Engineer: How does a nanobody grip a site where exposed tryptophans and leucines lie among charged side chains? The target is the sulfur relay protein TusB/DsrH from Alcanivoracaceae, and both chains are numbered sequentially, without antibody numbering.

Target: MSTLHLVAFSPSRTDLLAQVAACLGENDEVVLLEAGVFIAGNAAACATFTGTRCYVLQDETVLAADGMAAIDWATLIALTESHPRCLSWWP

Starting nanobody: QVQLVESGGGLVQAGGSLRLSCAASGYTDDFLITGWFRQAPGKEREGVAAMLGGGTQTLYADSVKGRFTISRDKGKNTVYLQMDSLKPEDTATYYCAALSASYQGGSHTQWGQGTQVTVSS

Co-folded model of the target and the binder:
């Protein structure tokens, strides 16, 4: 069973990064949205997701760390439909 | 239960304008993103525009940038799509959709019933 994690908090919330890390399963995937988009540009925060497939929700500017793909609104919805479980993480 | 209801569709000539509305009934506190999809007969559903629930980000398909504007009522209970400079290729059924933080009933996305937009040349 894979979980899609929707991460909507800034990289300054290291407490929430630790909580997400504790919940990450082997086949889980992550979408960074809202303030979470800035995690893609923060090397320390990105390290939380080493070995996990991560996406960044953007349509105007593509900013990605290694292993992160920019996705649009339609792709996000498709991901939520293909995962049996979604967890959302917000400040 | 939250329900999404679209309105404002219709027939318009190319170059014209329409404003679609998506009214949500009930609590919308856990909506992360609300936005619009469209689907023409025989084509795949495509994302048009979305607004994130935190209010900081809007997303547009390349085909509508500069022509369509997504906005929200001050009460955050209604999301609008202002469609200007309409083209025949904008003809489609337009659906409101909202992504919820909470899992409900086998889908994380709530969909409206759709409103038809027809743009004649």
């Amino acid at each position: 069973m894979s979980t899609l994690h929707l991460v909507a908090f800034s990289p300054s919330r290291t407490d929430l990064l630790a909580q997400v890390a504790a919940c990450l399963g082997e086949n889980d995937e992550v979408v960074l949205l809202e303030a979470g988009v800035f995690i893609a540009g923060n090397a320390a925060a990105c390290a939380t997701f080493t070995g996990t497939r991560c996406y960044v929700l953007q349509d105007e500017t593509v900013l990605a760390a290694d292993g992160m793909a920019a996705i649009d609104w339609a792709t996000l919805i498709a991901l939520t439909e293909s995962h049996p479980r979604c967890l959302s993480w917000w400040p | 239960q939250v329900q999404l209801v679209e309105s404002g569709g219709g027939l318009v000539q190319a170059g014209g304008s329409l404003r679609l509305s998506c009214a949500a009934s009930g609590y919308t506190d856990d909506f992360l993103i609300t936005g619009w999809f469209r689907q023409a007969p025989g084509k795949e559903r495509e994302g048009v525009a979305a607004m994130l629930g935190g209010g900081t980000q809007t997303l547009y398909a390349d085909s509508v940038k500069g022509r369509f504007t997504i906005s929200r009522d001050k009460g955050k209970n209604t999301v609008y799509l202002q469609m200007d400079s309409l083209k025949p290729e904008d003809t489609a059924t337009y659906y409101c959709a909202a992504l919820s933080a909470s899992y409900q009933g086998g889908s994380h996305t709530q969909w409206g019933q759709g409103t038809q937009v027809t743009v004649s040349s």

Analyst: It has to cover greasy surface without burying charges unpaired. Every structure and binding outcome here is a computed prediction, not a measurement. At the start, the binder's I33, F37 and A50 gather around the target's helical W73, its CDR2 loop lies along the target's E34 and L57 to D59, and its R45 forms a salt bridge with the target's E81.

Engineer: The best design so far is our reference, and mutations are always in the binder. How does G54E, in CDR2, alter the interaction?

Analyst: The predicted interaction is essentially unaltered, so the reference stays. The glycine's backbone hydrogen bonds to the target's E34, whereas the glutamate makes no lasting contact. It may simply turn away from the like charge.

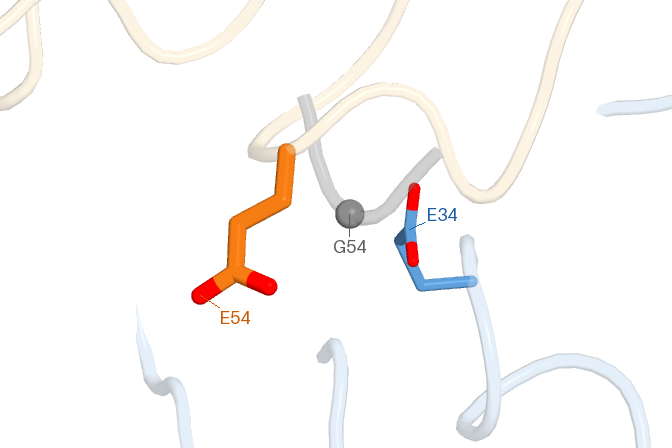
G54E beside the target's E34, with the old side chain gray, the new one orange and target residues blue. These views use one predicted model apiece and draw its polar contacts as dashes; only those that persist from model to model count as bonds in the text.

Engineer: Is binding stronger or weaker with G106E, in CDR3?

Analyst: Stronger, by prediction, and this becomes the reference. The glycine has no stable contact, but the glutamate rests against the target's strand residue R85. Their charges are complementary, though no salt bridge appears. The binder's G53, L99 and Y103 also gain contacts with the target's E34, L6 and W90 respectively, so some benefit may come from the loops settling differently.

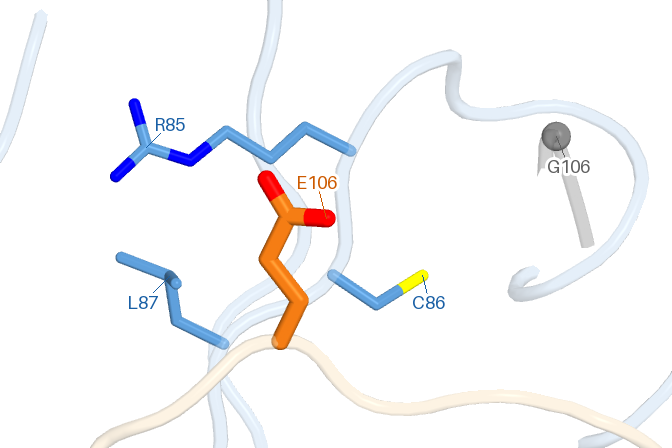
G106E by the target's R85, C86 and L87, with the old binder laid onto the new pose.

Engineer: How does the CDR1 pair L32I and G35N fare?

Analyst: Far worse in the model, and neither is kept. Isoleucine retains the leucine's contact with the target's W90 but loses L6. The glycine only grazes the target's W73, while asparagine presses on W73 and I77, and the binder's W36 loses its backbone hydrogen bond to W73. Crowding is plausible, but this variant cannot separate the mutations.

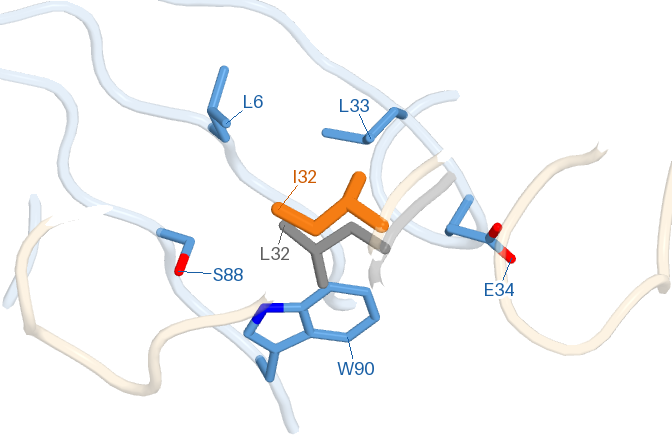
L32I near the target's L6, L33, S88 and W90.

Engineer: Is Y103F, in CDR3, an improvement?

Analyst: No, it is predicted to be on par, and tyrosine stays. The tyrosine lies against the target's W90 and hydrogen bonds to its backbone. Phenylalanine, lacking the hydroxyl, meets the target's L16 instead. The binder's L32 loses W90 while its S107 gains a hydrogen bond to the target's S88, so the exchanges may cancel.

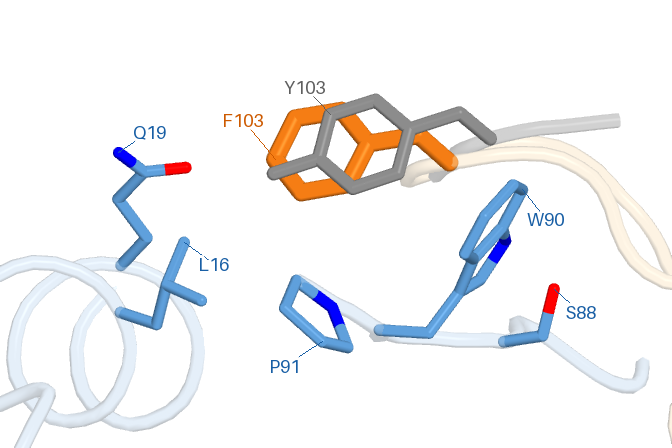
Y103F with the target's L16, W90 and P91.

Engineer: What do L59Y in CDR2 and L99N in CDR3 do to the interaction?

Analyst: They greatly diminish it in the prediction and are dropped. In the reference, the binder's L59 touches the target's L57, and its L99 sits against the target's L6, L76 and T80. Both replacements bring polar groups to largely nonpolar contacts, but the variant has no reliable placement, so its contacts cannot tell us which matters.

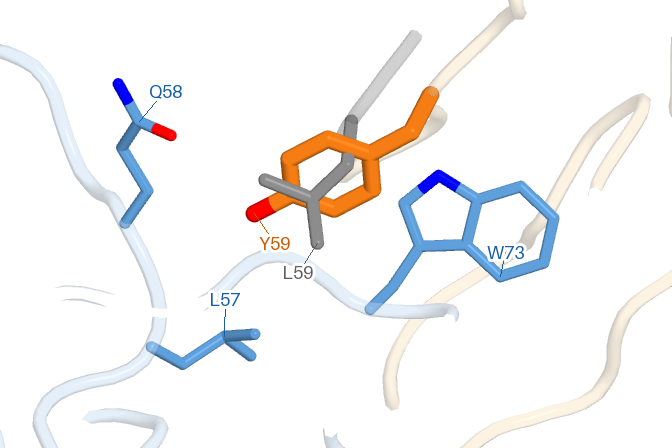
L59Y near the target's L57, Q58 and W73.

Engineer: And L99A alone, stronger or weaker?

Analyst: Predicted binding is far weaker, again without a dependable docking, so leucine stays. Alanine is nonpolar but presumably too short to span the target's L6, L76 and T80. That suggests this spot needs bulk as well as hydrophobicity.

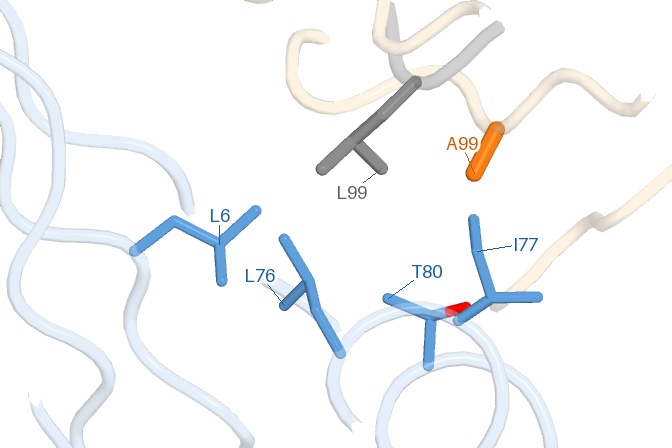
L99A among the target's L6, L76, I77 and T80.

Engineer: How do G55S and L59F, both in CDR2, compare with the reference?

Analyst: The model has them faring better, and both carry forward. Where glycine has no steady partner, serine hydrogen bonds to the target's E34 through backbone and side chain. Phenylalanine extends the leucine's contact with the target's L57 to Q58 and D59. Another backbone bond to E34 shifts from the binder's G53 to G54, and its S107 bonds to the target's S88. A donor for a carboxylate and a broader nonpolar face both make sense, but neither earns the credit alone.

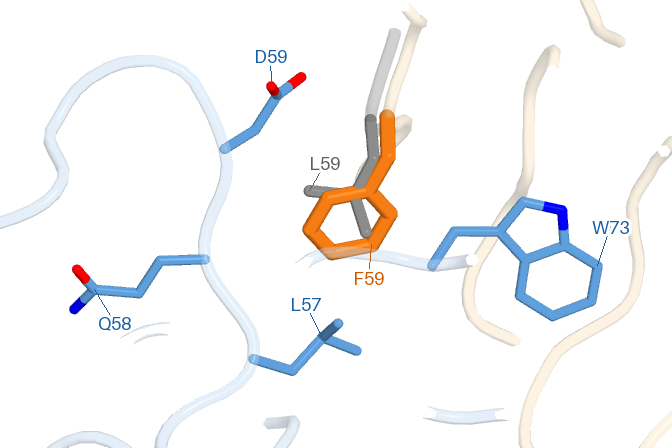
L59F alongside the target's L57, Q58, D59 and W73.

Engineer: Does A50Y, in CDR2, improve on that?

Analyst: No, it is a predicted step backward, and alanine stays. Tyrosine keeps the alanine's contact with the target's W73 and reaches L57, but the binder's F59 loses L57 and Q58, and its Y103 loses the target's W90. The new ring seems to compete for space that F59 already uses.

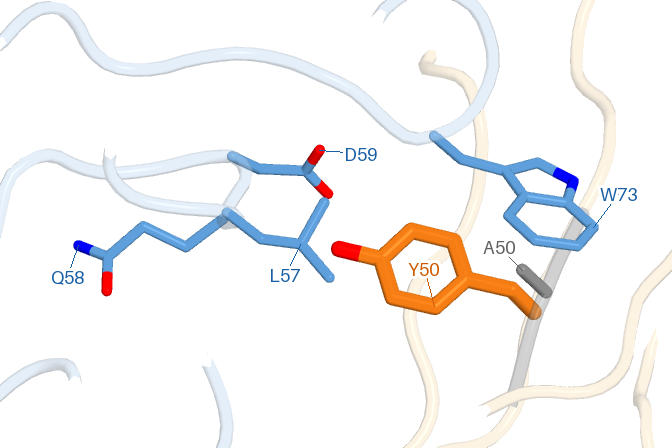
A50Y by the target's W73, L57, Q58 and D59.

Engineer: How does L32I change the interaction by itself?

Analyst: The modelled interaction is about the same, so we keep leucine. Here leucine touches the target's L6, while isoleucine touches W90, and the binder's Y103 and Q104 lose their contacts with W90. This tolerance points to G35N as the likelier problem in the earlier pair, although the reference has since changed.

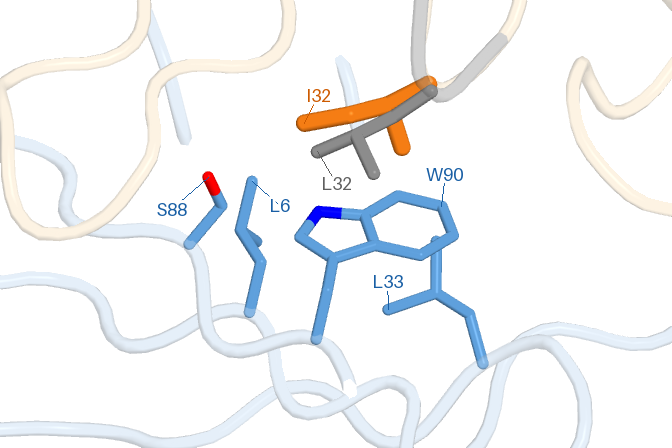
L32I with the target's L6, L33, S88 and W90.

Engineer: Back in CDR2, is G54L stronger or weaker?

Analyst: Stronger, as computed, making it the new reference. Leucine preserves the glycine's backbone bond to the target's E34 and adds side-chain contact with E34, W90 and P91, although the binder's Q104 loses its bond to the W90 backbone. Tryptophan and proline offer nonpolar faces, which may explain why leucine helps where glutamate does not.

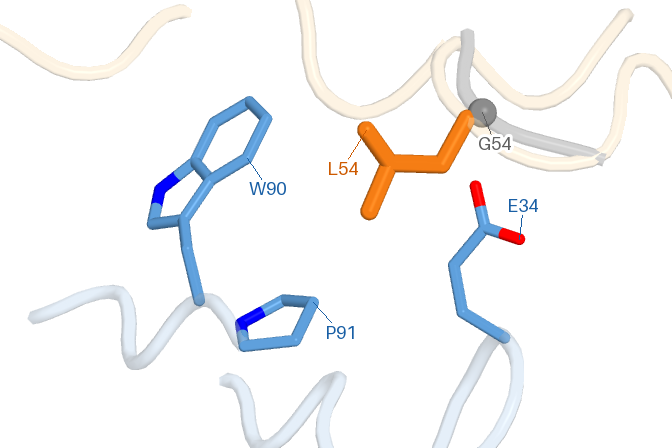
G54L against the target's E34, W90 and P91.

Engineer: How does S55D fare next door?

Analyst: Far worse, according to the prediction, so serine remains. The backbone bond to the target's E34 survives, but the serine's donating hydroxyl gives way to a negative charge close to that glutamate. Repulsion is the likely cost, and the binder's L54 also slips off the target's P91.

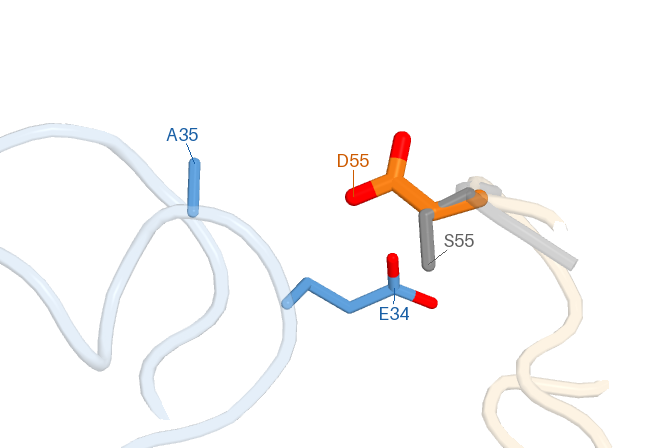
S55D near the target's E34 and A35.

Engineer: Is G35L, in CDR1, an improvement?

Analyst: No, the model shows a large step backward, and glycine stays. Leucine contacts the target's W73 and I77, where glycine merely brushes W73. Yet the binder's I33 loses W73, as do the backbone hydrogen bonds from its W36 and A49. Polar asparagine and nonpolar leucine both accompany loss of the W36 bond, suggesting that the tryptophan needs the room glycine leaves.

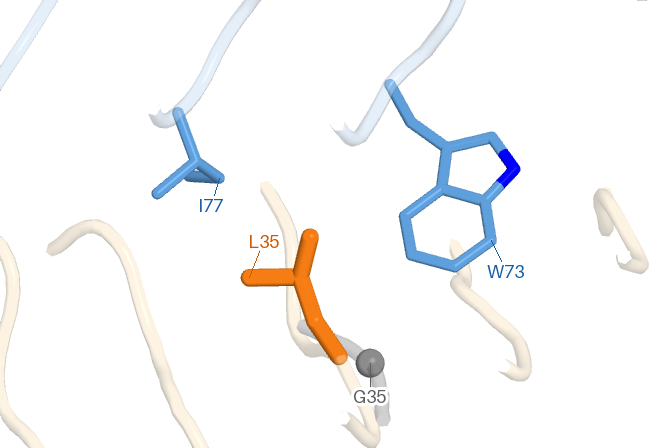
G35L beside the target's W73 and I77.

Engineer: What effect does S107A, in CDR3, have on the interaction?

Analyst: It leaves the predicted interaction much as it is, and serine is retained. Alanine gives up the hydrogen bond to the target's S88, but still touches C86 and pairs with it backbone to backbone. That pairing apparently matters more than the hydroxyl.

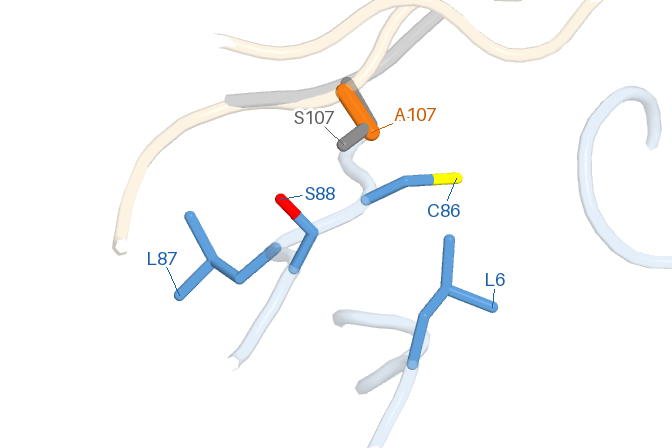
S107A along the target's C86, L87 and S88.

Engineer: Stronger or weaker with F31I and L32I together in CDR1?

Analyst: Neither; they are predicted about equal and are not adopted. Either residue at binder position 31 only skims the target's W90. At 32, isoleucine keeps W90 but gives up L6 and L33, and the binder's D30 and A101 lose W90. The contacts don't explain why those losses cost so little.

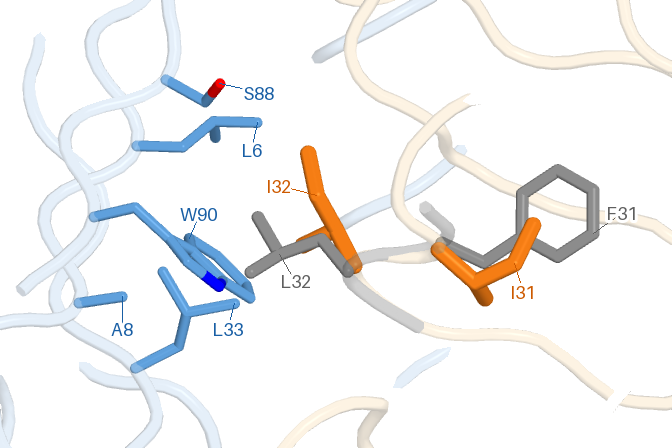
F31I and L32I near the target's L6, L33 and W90.

Engineer: How does A101Q, in CDR3, fare?

Analyst: About equally in the model, so the reference holds. Alanine and glutamine both lean on the target's W90, and the longer polar side chain finds no new partner. The position seems to have room to spare.

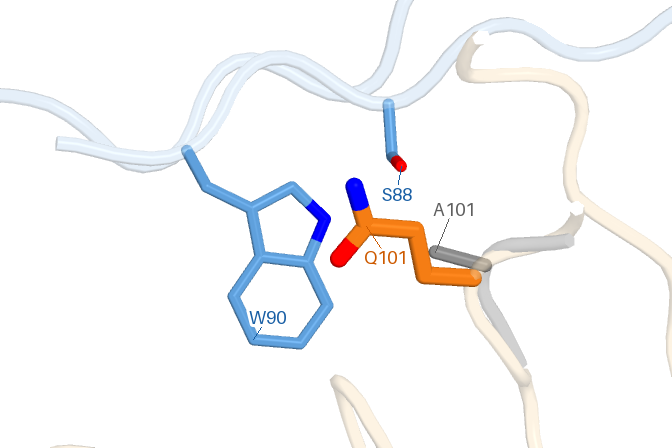
A101Q by the target's S88 and W90.

Engineer: Are F59Y in CDR2 and L99G in CDR3 an improvement?

Analyst: No, they are a major predicted setback and are discarded. The model cannot place this variant with confidence. Tyrosine adds a hydroxyl to the ring covering the target's L57 to D59, while glycine removes the side chain touching the target's L6 and T80. Given L99A, losing the leucine could be enough. Tyrosine at 59 only ever appears with a mutation at 99, so its own effect is unknown.

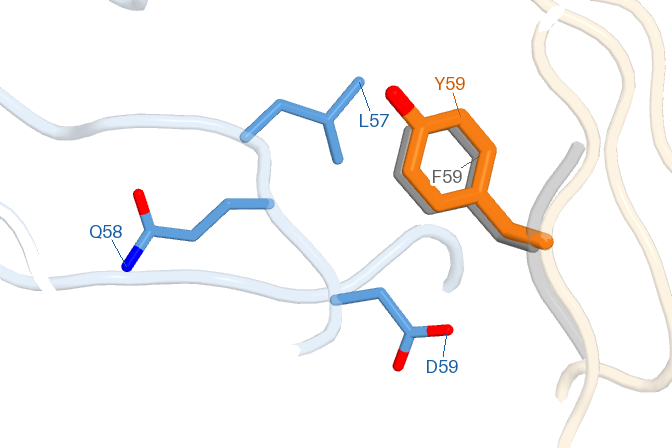
F59Y by the target's L57, Q58 and D59, with the variant laid onto the earlier design's pose.

Engineer: How do F31V and L32Y, in CDR1, alter the interaction?

Analyst: The computed interaction is sharply diminished, and neither is kept. Valine, like phenylalanine, scarcely meets the target's W90. Tyrosine keeps the leucine's contacts with the target's L6 and W90, loses L33 and hydrogen bonds to S88. Meanwhile the binder's W36 and A49 lose their backbone bonds to the target's W73. The larger ring may shift the binder, though valine could contribute.

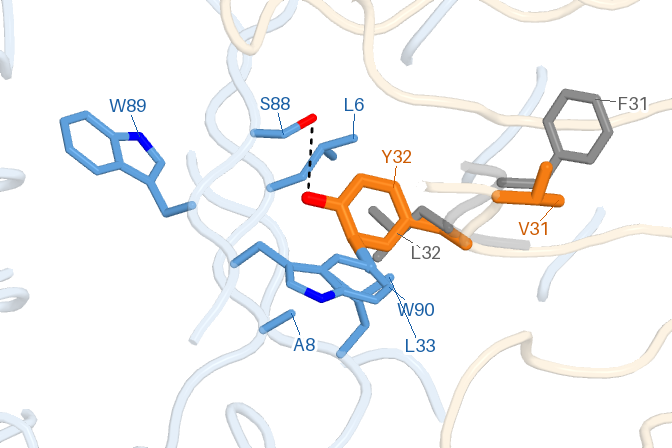
F31V and L32Y near the target's L6, L33, S88 and W90.

Engineer: Is L52N, in CDR2, stronger or weaker?

Analyst: Much weaker, by prediction, so leucine stays. Asparagine swaps the leucine's close fit against the target's E34 for a hydrogen bond, but the binder's L54 loses its own bond to E34, and both L54 and L32 lose the target's W90. The leucine may brace the loop in a way that the new bond cannot replace.

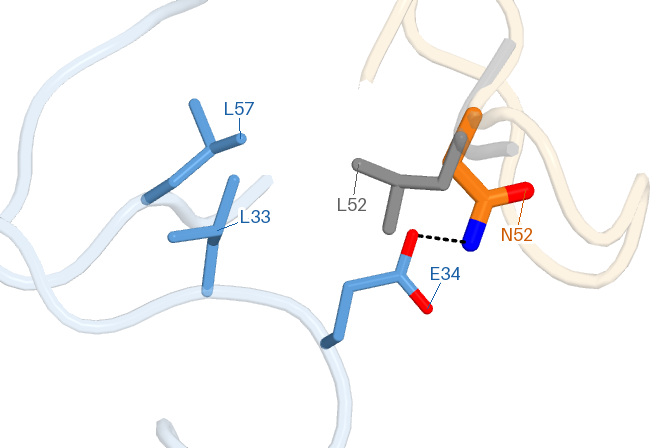
L52N among the target's L33, E34 and L57.

Engineer: Which design is best overall?

Analyst: The one carrying G54L, G55S, L59F and G106E. It is predicted to bind far better than the start, with a confidently modelled interface.

Final nanobody: QVQLVESGGGLVQAGGSLRLSCAASGYTDDFLITGWFRQAPGKEREGVAAMLGLSTQTFYADSVKGRFTISRDKGKNTVYLQMDSLKPEDTATYYCAALSASYQGESHTQWGQGTQVTVSS

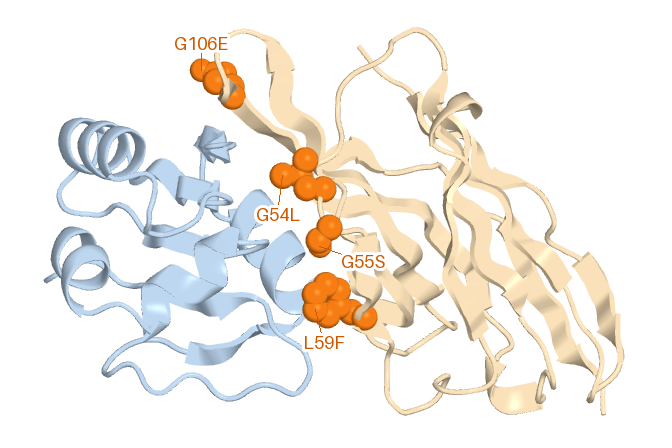
The whole final complex, with the target pale blue, the binder pale orange and side chains that differ from the start as orange spheres.

Engineer: So what does this target want from a binder?

Analyst: The predictions favor room for the target's W73: glycine at binder position 35 and alanine at 50, with I33 and F37 around the ring and backbone bonds from W36 and A49. They favor leucine at 99 against the target's L6 and T80, and leucine at 54 against its W90 and P91. Near the target's E34, they favor leucine at 52 and serine at 55, the latter supported together with phenylalanine at 59 over the target's L57 to D59. In CDR3, they favor glutamate at 106 beside the target's R85, with the neighboring backbone paired to the target's C86 and S88.

Binder positions 101, 103 and 107 tolerate the replacements tried, and 31 and 32 accept isoleucine. The predictions argue against shrinking L99, adding bulk at 35 or 50, placing an acid at 55, making 52 polar, or combining valine at 31 with tyrosine at 32. A new contact appears to be a poor trade when it dislodges those around the target's W73 or E34.